Antibody substitutions against a mycobacterial ANTAR domain protein

A phenylalanine on one helix marks the site where an antibody Fv is modelled against its target, an ANTAR domain-containing protein from Mycobacteriaceae. Every structure and every effect on binding here is computed, not measured.

Target sequence: MDPMSYHTVSTSRREIDLATGILVGLRGCTERDAFAELVAVVQRTGVSLGGIARALVAIAGPSDASVPHQAEAFDAWADLLAARAITVSAQ

Starting antibody: VH: EVQLVQSGAEVKKPGASVKVSCKASGYTFTDHEIHWVRQAPGQGLEWIGGIDPEFDIAFYRRKFQGRVTMTADTSTSTVYMELSSLRSEDTAVYYCARQDDEDSDYLAYWGQGTLVTVSS VL: DVQVTQSPSSLSASVGDRVTITCRSSQSISAALLGLYLSWYLHKPGKAPQLLIYEASNRASGVPDRFSGSGSGTDFTLTISSLQPEDFATYYCQQSLSSSWTFGQGTKVEIK

In silico complex, binder last:
């Protein structure tokens, strides 16, 4: 995988891959199931696959930077992310 | 040179379907989303939805969900938009347009437009 | 959905005039972001739309210096500093911040 390809093309491949990995890690599901979950949110919200993936990456990460579609991503994944935060703090 | 070439004008009756094609050239087809925008007579521009051609995943304005289907054929570098259950208010010029930057979401390259007329 | 409203709906002006068109969001949701996702287009009958300005103020490739965009928050402006005969067209602002992209209703610029 070429890191410069992620930075120089208009595709959202990098963010889609990151979002898929976030869901695999948080749910313990397969990559195929995680991707299908992203697509289901696309279908429900009308947000592009790249758009919803970028929003999930933003709300799951340490950054508080504002990006488009955060409300749709929170609606989809806030409970999952909150459960992770509780698990981490219980150490 | 980036080009988007659309199929020709269509005349349809209410209740029918229309399928408009948009053939892309001059760039790597799977690198950019394709969006569809229409303009009805005397009206402004209206966004319909778009498609990610790498994954063949479409996203639609809620108003059109259930009536519109977008698909991509990477072997011909062509996107299709099919609109079903046509009504007279669907009479419009339909444009395909390429999104240039995923981070900025603007449409720099447009097809020539396809007039779809729905009349009884 | 974020709606954008243009003003005026139409105007008449002479070659050489300074023309200003405004675009206003109906909602202030994510107003700090809206400038990054606000674009201006020119549309002539029988032709495809042409991108003029992206990210509120960036001129698209090949667009003359007389076109400029400005604004922030909920209020944005397209300015044509010295109107030329080829600038007779309808102008649209467009936002891509929300899940549904929306265009303003358009501003028709007529040359006197």
């Amino acid at each position: 995988m070429d890191p410069m390809s992620y930075h120089t093309v208009s595709t959202s491949r990098r963010e889609i891959d990151l979002a898929t990995g976030i869901l695999v890690g948080l749910r313990g599901c397969t990559e195929r199931d995680a991707f299908a979950e992203l697509v289901a949110v696309v279908q429900r919200t009308g947000v592009s696959l790249g758009g919803i993936a970028r929003a999930l990456v933003a709300i799951a990460g340490p950054s508080d930077a504002s990006v488009p579609h955060q409300a749709e991503a929170f609606d989809a994944w806030a409970d999952l992310l909150a459960a992770r935060a509780i698990t981490v703090s219980a150490q | 040179e980036v080009q988007l070439v659309q199929s020709g004008a269509e005349v349809k009756k209410p209740g029918a379907s229309v399928k408009v094609s948009c053939k892309a050239s001059g760039y790597t087809f799977t690198d950019h989303e394709i969006h569809w925008v229409r303009q009805a007579p005397g009206q402004g521009l209206e966004w319909i939805g778009g498609i990610d051609p790498e994954f063949d995943i479409a996203f639609y304005r809620r108003k059109f969900q259930g009536r519109v289907t977008m698909t991509a054929d990477t072997s011909t570098s062509t996107v299709y938009m099919e609109l079903s259950s046509l009504r007279s208010e669907d009479t419009a010029v339909y444009y395909c347009a390429r999104q240039d930057d995923e981070d900025s979401d603007y449409l720099a390259y447009w097809g020539q437009g396809t007039l779809v007329t729905v009349s009884s | 959905d974020v709606q954008v409203t243009q003003s005026p709906s139409s105007l008449s002006a002479s070659v050489g005039d300074r023309v200003t068109i405004t675009c206003r969001s109906s909602q202030s949701i994510s107003a700090a972001l809206l400038g990054l996702y606000l674009s201006w287009y020119l549309h002539k009958p029988g032709k495809a739309p042409q991108l003029l300005i992206y990210e509120a103020s960036n001129r698209a490739s090949g667009v003359p210096d007389r076109f400029s965009g400005s604004g922030s928050g909920t209020d944005f402006t397209l300015t044509i500093s010295s109107l030329q005969p080829e600038d007779f067209a309808t102008y649209y602002c467009q936002q891509s911040l929300s899940s549904s992209w929306t265009f303003g209703q358009g501003t028709k610029v007529e040359i006197k």

Numbering runs sequentially along each chain, and VH and VL denote the antibody's heavy and light chains. Each trial modifies the baseline, the best design so far, and its substitutions carry forward only where stated.

Problem 1. VH Phe55 rests against target Arg13, Ile16, Phe35 and Leu49. VH Glu102 touches target Thr11, hydrogen-bonds to Ser12 and forms a salt bridge with Arg54, while VL Leu33 meets target Ser66 and Val67. True or false: VH F55N + VH E102T + VL L33H changes predicted binding very little.

Solution. False; predicted binding deteriorates sharply, and no reliable pose emerges. Losing hydrophobic surface or the salt bridge could be responsible, but the effects cannot be separated.

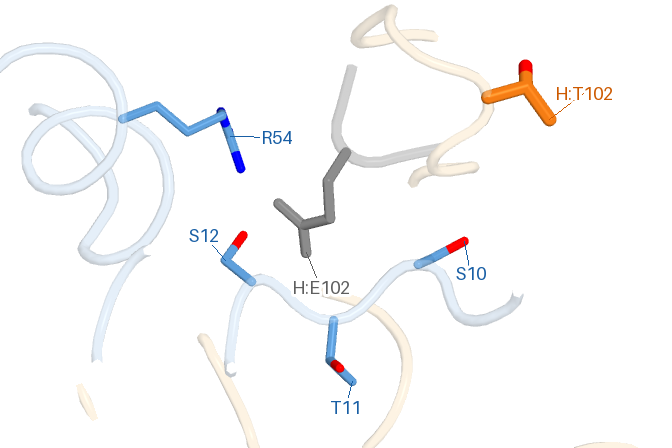
VH E102T is overlaid on the earlier pose near target Ser10, Thr11, Ser12 and Arg54, with the old side chain gray, the new one orange and the target blue. Dashes in these pictures mark polar contacts in a single prediction; the description keeps to bonds found in a majority of the models.

Problem 2. VH Glu54 forms a salt bridge with target Arg13. What is VH E54Q likely to do to binding?

Solution. Likely diminish it. Gln54 only grazes target Arg13, and VH Phe55 loses its contact with that arginine too. Glutamine is about the size of glutamate, so the missing charge is the probable cause.

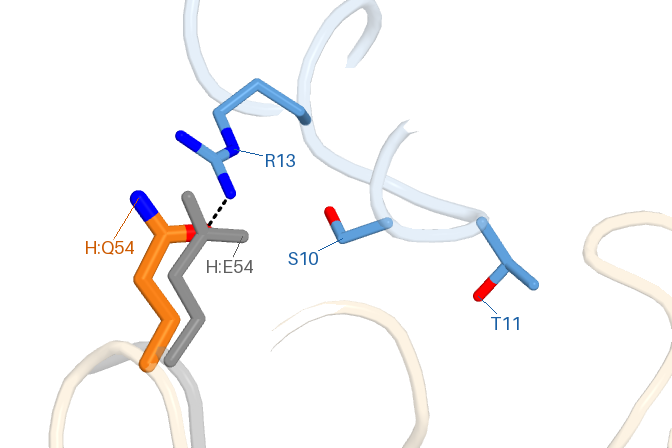
VH E54Q appears beside target Ser10, Thr11 and Arg13.

Problem 3. VH Phe55 lies among target Arg13, Ile16, Phe35 and Leu49. Could VH F55L alone weaken the modelled interaction?

Solution. Yes, it likely weakens it greatly. The antibody can no longer be placed with confidence. Leucine is still hydrophobic, which suggests that this patch needs the reach and flat face of a ring.

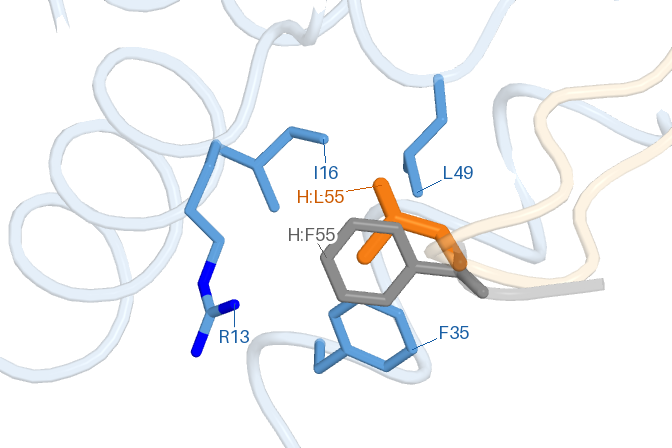
VH F55L is superimposed on the earlier pose among target Arg13, Ile16, Phe35 and Leu49.

Problem 4. VH Ile57 contacts target Val39 and Leu49, VH Phe59 covers target Gly46, Val47 and Ser48, and VL Ser98 brushes target His69. Is VH I57V + VH F59L + VL S98F expected to make the antibody stickier?

Solution. No, it is predicted to be far less sticky, with no dependable pose. Trimming the VH side chains may leave gaps, or the new VL ring may crowd the interface.

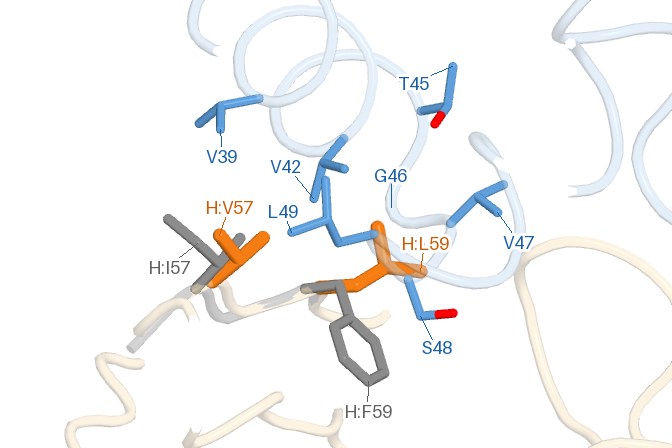
VH I57V + VH F59L is laid onto the earlier pose near target Val39, Gly46, Val47, Ser48 and Leu49.

Problem 5. VH Asp31 shares a backbone hydrogen bond with target Thr11, VH Asp52 grazes target Ile16, and VH Asp101 has no consistent target contact. Does VH D31L + VH D52V + VH D101L compromise predicted binding?

Solution. Yes, severely, and the computed complex becomes uncertain. The sparse side-chain contacts do not explain this; perhaps the aspartates help shape their loops.

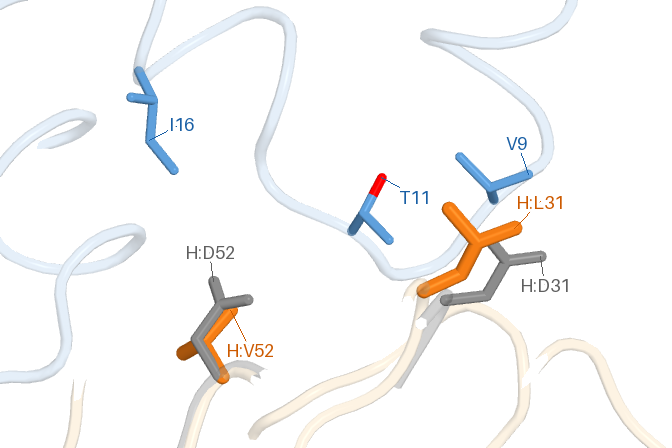
VH D31L + VH D52V is overlaid on the earlier pose beside target Val9, Thr11 and Ile16.

Problem 6. VH Asp103 just reaches target Arg54, VL Tyr37 leans on target Pro68, and VL Ser99 skims target Thr45 to Val47, His69 and Glu72. True or false: VH D103N + VL Y37N + VL S99F changes predicted binding very little.

Solution. False; predicted binding falls steeply, leaving no trustworthy pose. Removing the ring from the proline and forcing bulk into the serine's place are both plausible causes, though neither is isolated.

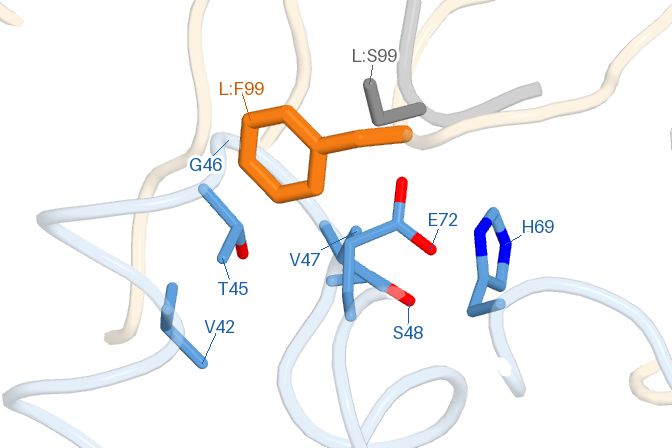
VL S99F is set onto the earlier pose near target Thr45, Gly46, Val47, His69 and Glu72.

Problem 7. The ring of VH Phe55 contacts target Arg13, Ile16, Phe35 and Leu49. What is VH F55Y likely to do to binding?

Solution. Likely enhance it, and this becomes the baseline. Tyr55 keeps the hydrophobic partners but no longer packs against target Arg13, while VH Glu33 gains a hydrogen bond to target Ser48. The ring presumably preserves the fit, and its hydroxyl may shift how VH sits.

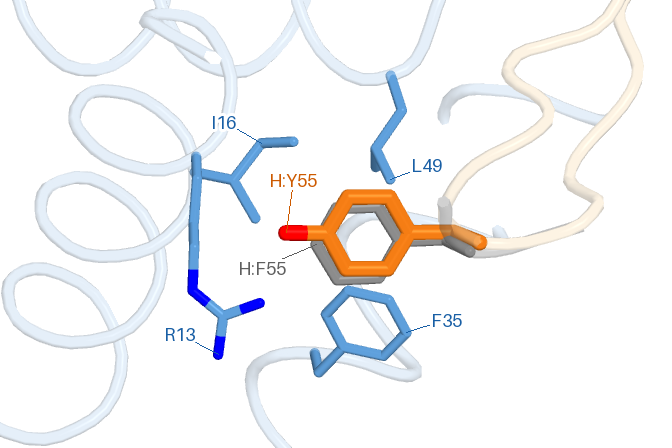
VH F55Y is shown with target Arg13, Ile16, Phe35 and Leu49.

Problem 8. VH Glu102 now touches target Ser12 and hydrogen-bonds through its own backbone to target Arg54. Could VH E102Y weaken the modelled interaction?

Solution. Yes, it likely weakens it. Tyr102 trades both contacts for packing against target Thr8. A bulky, neutral ring seems less suited than an acid to the arginine's surroundings.

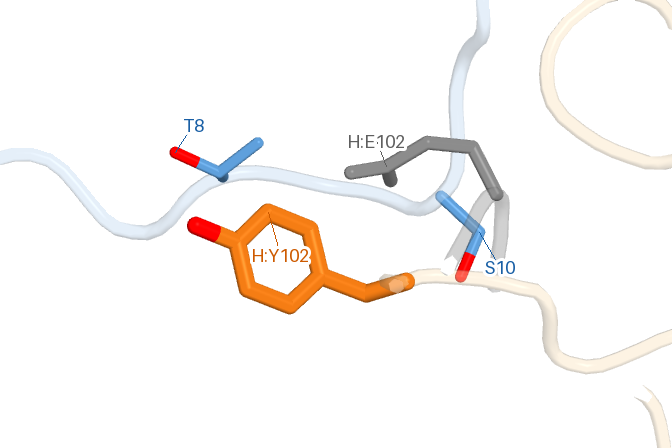
VH E102Y appears near target Thr8 and Ser10, with the old antibody laid onto the new pose.

Problem 9. VH Glu102 has the same contacts with target Ser12 and Arg54. Is VH E102R expected to make the antibody stickier?

Solution. No, it is predicted to be much less sticky, and its placement is unresolved. Repulsion from target Arg54, possibly aggravated by the longer side chain, is a reasonable inference.

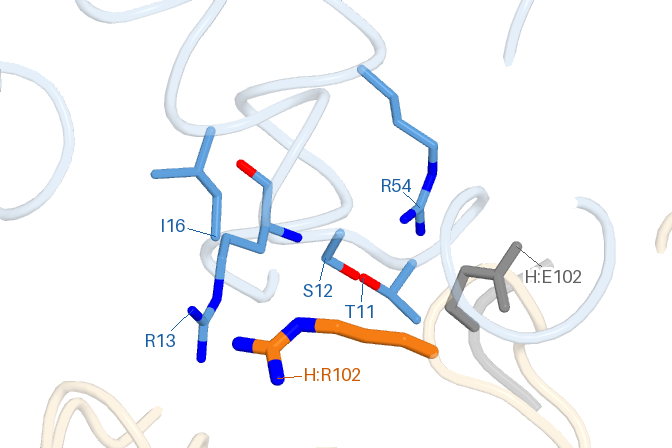
VH E102R is drawn with target Thr11, Ser12, Arg13, Ile16 and Arg54.

Problem 10. VH Tyr55 covers target Ile16, Phe35 and Leu49, while VL Tyr37 and Leu97 both touch target Pro68. Does VH Y55F + VL Y37P + VL L97F compromise predicted binding?

Solution. Yes, the prediction is far worse. Both new VL residues still meet target Pro68. VL Phe97 hydrogen-bonds through its backbone to target His69, VL Ser30 bonds to target Ser66, and VH Asp105 gains a salt bridge with target Arg54. However, VH Phe55, VH Ile57 and VL Leu33 lose target Ile16, Leu49 and Ser66, respectively. Undoing trial 7 probably contributes, and proline may distort its VL loop.

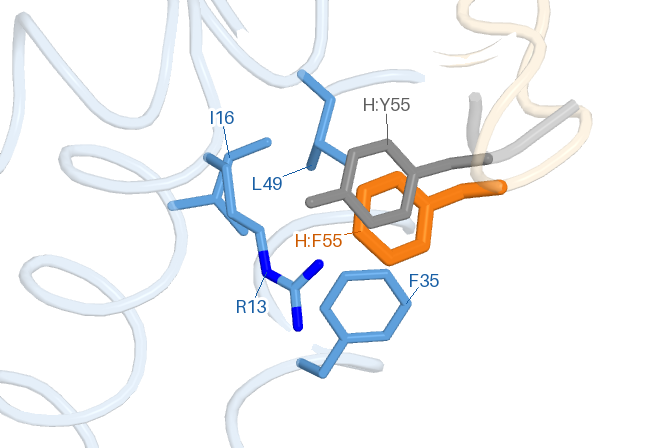
VH Y55F is shown among target Arg13, Ile16, Phe35 and Leu49.

Problem 11. VH Glu102 contacts target Ser12 and Arg54, whereas VL Ser96 and Ser100 make no lasting target contact. True or false: VH E102D + VL S96G + VL S100P changes predicted binding very little.

Solution. False; predicted binding improves, and all three join VH F55Y in the baseline. VH Asp102 meets target Thr11, although it sits near the like charge of Glu15. VL Gly96 grazes target Pro68 and His69, and VL Pro100 finds no steady partner. VL Tyr37 gains packing on target Val67 and a hydrogen bond to its backbone, while VH Ile57 exchanges target Leu49 for Phe35. Glycine and proline may reshape their loop favorably, but no single substitution can take the credit.

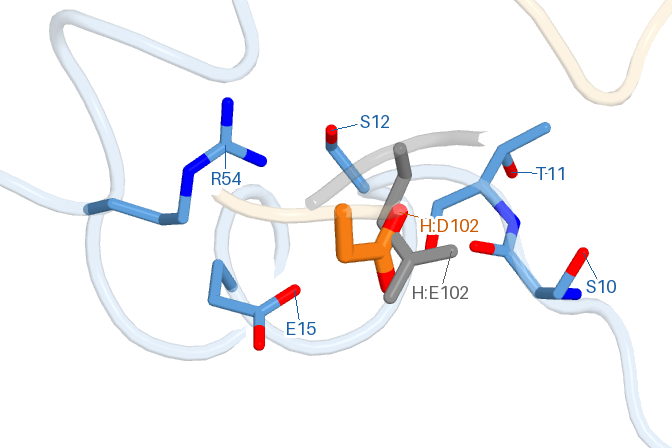
VH E102D appears with target Ser10, Thr11, Ser12, Glu15 and Arg54.

Problem 12. VH Glu54 pairs with target Arg13, and VL Trp101 brushes target His69. VL Ser99 hydrogen-bonds to the backbone of target Thr45 and Gly46, touches Val47, and bonds through its own backbone to Glu72. What is VH E54D + VL S99R + VL W101Q likely to do to binding?

Solution. Likely diminish it. VH Asp54 keeps the salt bridge, but VL Gln101 makes no steady contact. VL Arg99 adds packing on target Gly46 and His69 while losing the Thr45 bond, and VL Tyr37 loses its bond to target Val67. These losses may outweigh new VH contacts with target Arg13, Arg44 and Arg54, though the individual effects are unknown.

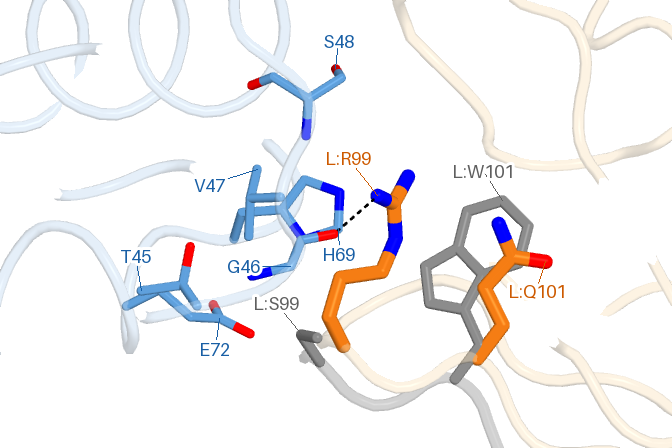
VL S99R + VL W101Q is drawn near target Thr45, Gly46, Val47, His69 and Glu72.

Problem 13. VL Ser99 engages target Thr45, Gly46, Val47 and Glu72. Could VL S99G weaken the modelled interaction?

Solution. Yes, it likely does. Gly99 bonds through its backbone to target His69 and Glu72 but lets go of Thr45 to Val47. VL Tyr37 also loses target Val67, and some VH packing shifts. The serine hydroxyl appears to anchor this loop to the target's backbone.

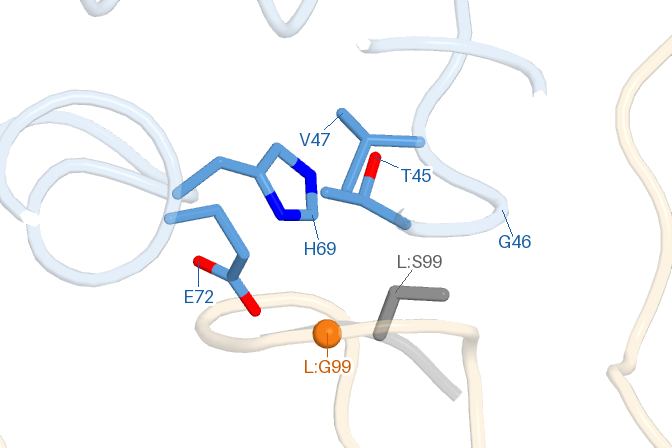
VL S99G is shown beside target Thr45, Gly46, Val47, His69 and Glu72.

Problem 14. VL Leu97 rests on target Pro68 and hydrogen-bonds through its backbone to target His69. Is VL L97V expected to make the antibody stickier?

Solution. No, it is predicted to be about equally sticky, so the baseline keeps leucine. Val97 loses the packing but retains the hydrogen bonds, suggesting that the backbone does most of the work here.

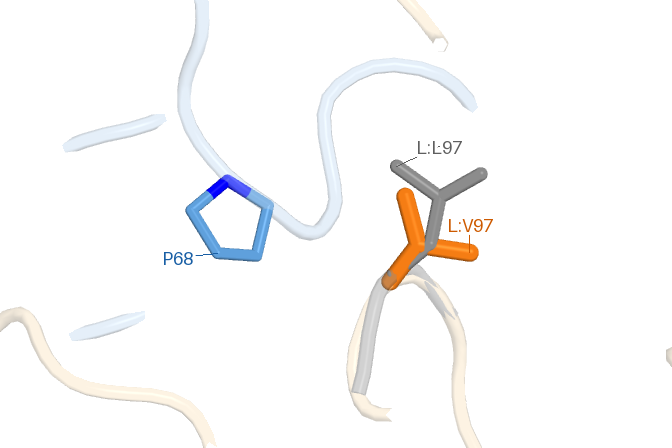
VL L97V appears next to target Pro68.

Problem 15. VH Phe59 lies across target Gly46, Val47 and Ser48. Does VH F59Q compromise predicted binding?

Solution. Yes, heavily, and no convincing pose is computed. A flexible polar side chain probably cannot replace a broad ring against the backbone that the target's glycine leaves exposed.

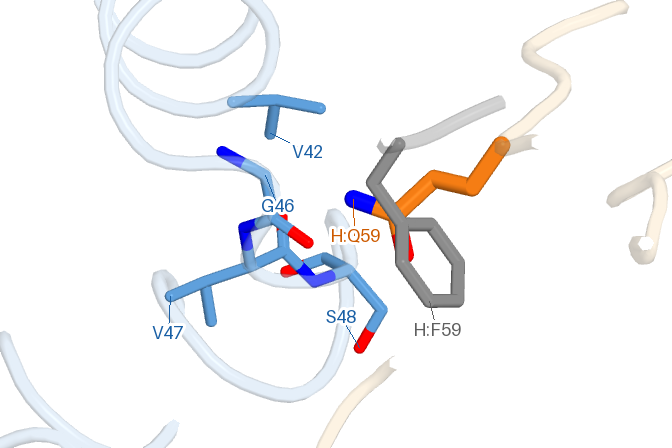
VH F59Q is drawn with target Val42, Gly46, Val47 and Ser48.

The best design carries VH F55Y + VH E102D + VL S96G + VL S100P. It is predicted to bind far better than the start, with a confidently modelled interface.

Final antibody: VH: EVQLVQSGAEVKKPGASVKVSCKASGYTFTDHEIHWVRQAPGQGLEWIGGIDPEYDIAFYRRKFQGRVTMTADTSTSTVYMELSSLRSEDTAVYYCARQDDDDSDYLAYWGQGTLVTVSS VL: DVQVTQSPSSLSASVGDRVTITCRSSQSISAALLGLYLSWYLHKPGKAPQLLIYEASNRASGVPDRFSGSGSGTDFTLTISSLQPEDFATYYCQQGLSSPWTFGQGTKVEIK

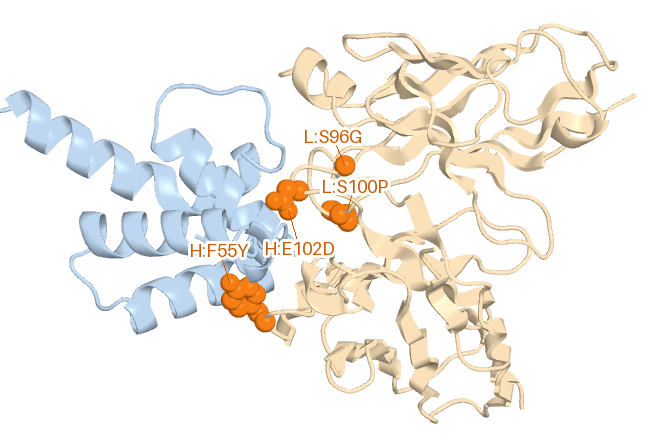
The whole complex shows the target in pale blue and the antibody in pale orange, with side chains that differ from the start as orange spheres.

Against this target, the predictions favor aromatic rings at VH 55, preferably tyrosine, on target Ile16, Phe35 and Leu49, and at VH 59 over target Gly46 to Ser48. They also favor an acid at VH 54 facing target Arg13, and another at VH 102. VH Ile57 on target Phe35 and VH Glu33 bonded to target Ser48 complete that side.

In VL, they favor serine at 99 against the backbone of target Thr45 and Gly46, with Tyr37 and the backbone of residue 97 holding target Ser66 to His69. Leucine and valine both serve at VL 97, while VL Gly96 and Pro100 are supported only together with VH Asp102. The predictions argue against removing either VH ring, neutralizing VH 54, placing a bulky or positive side chain at VH 102, or giving up the hydroxyl at VL 99.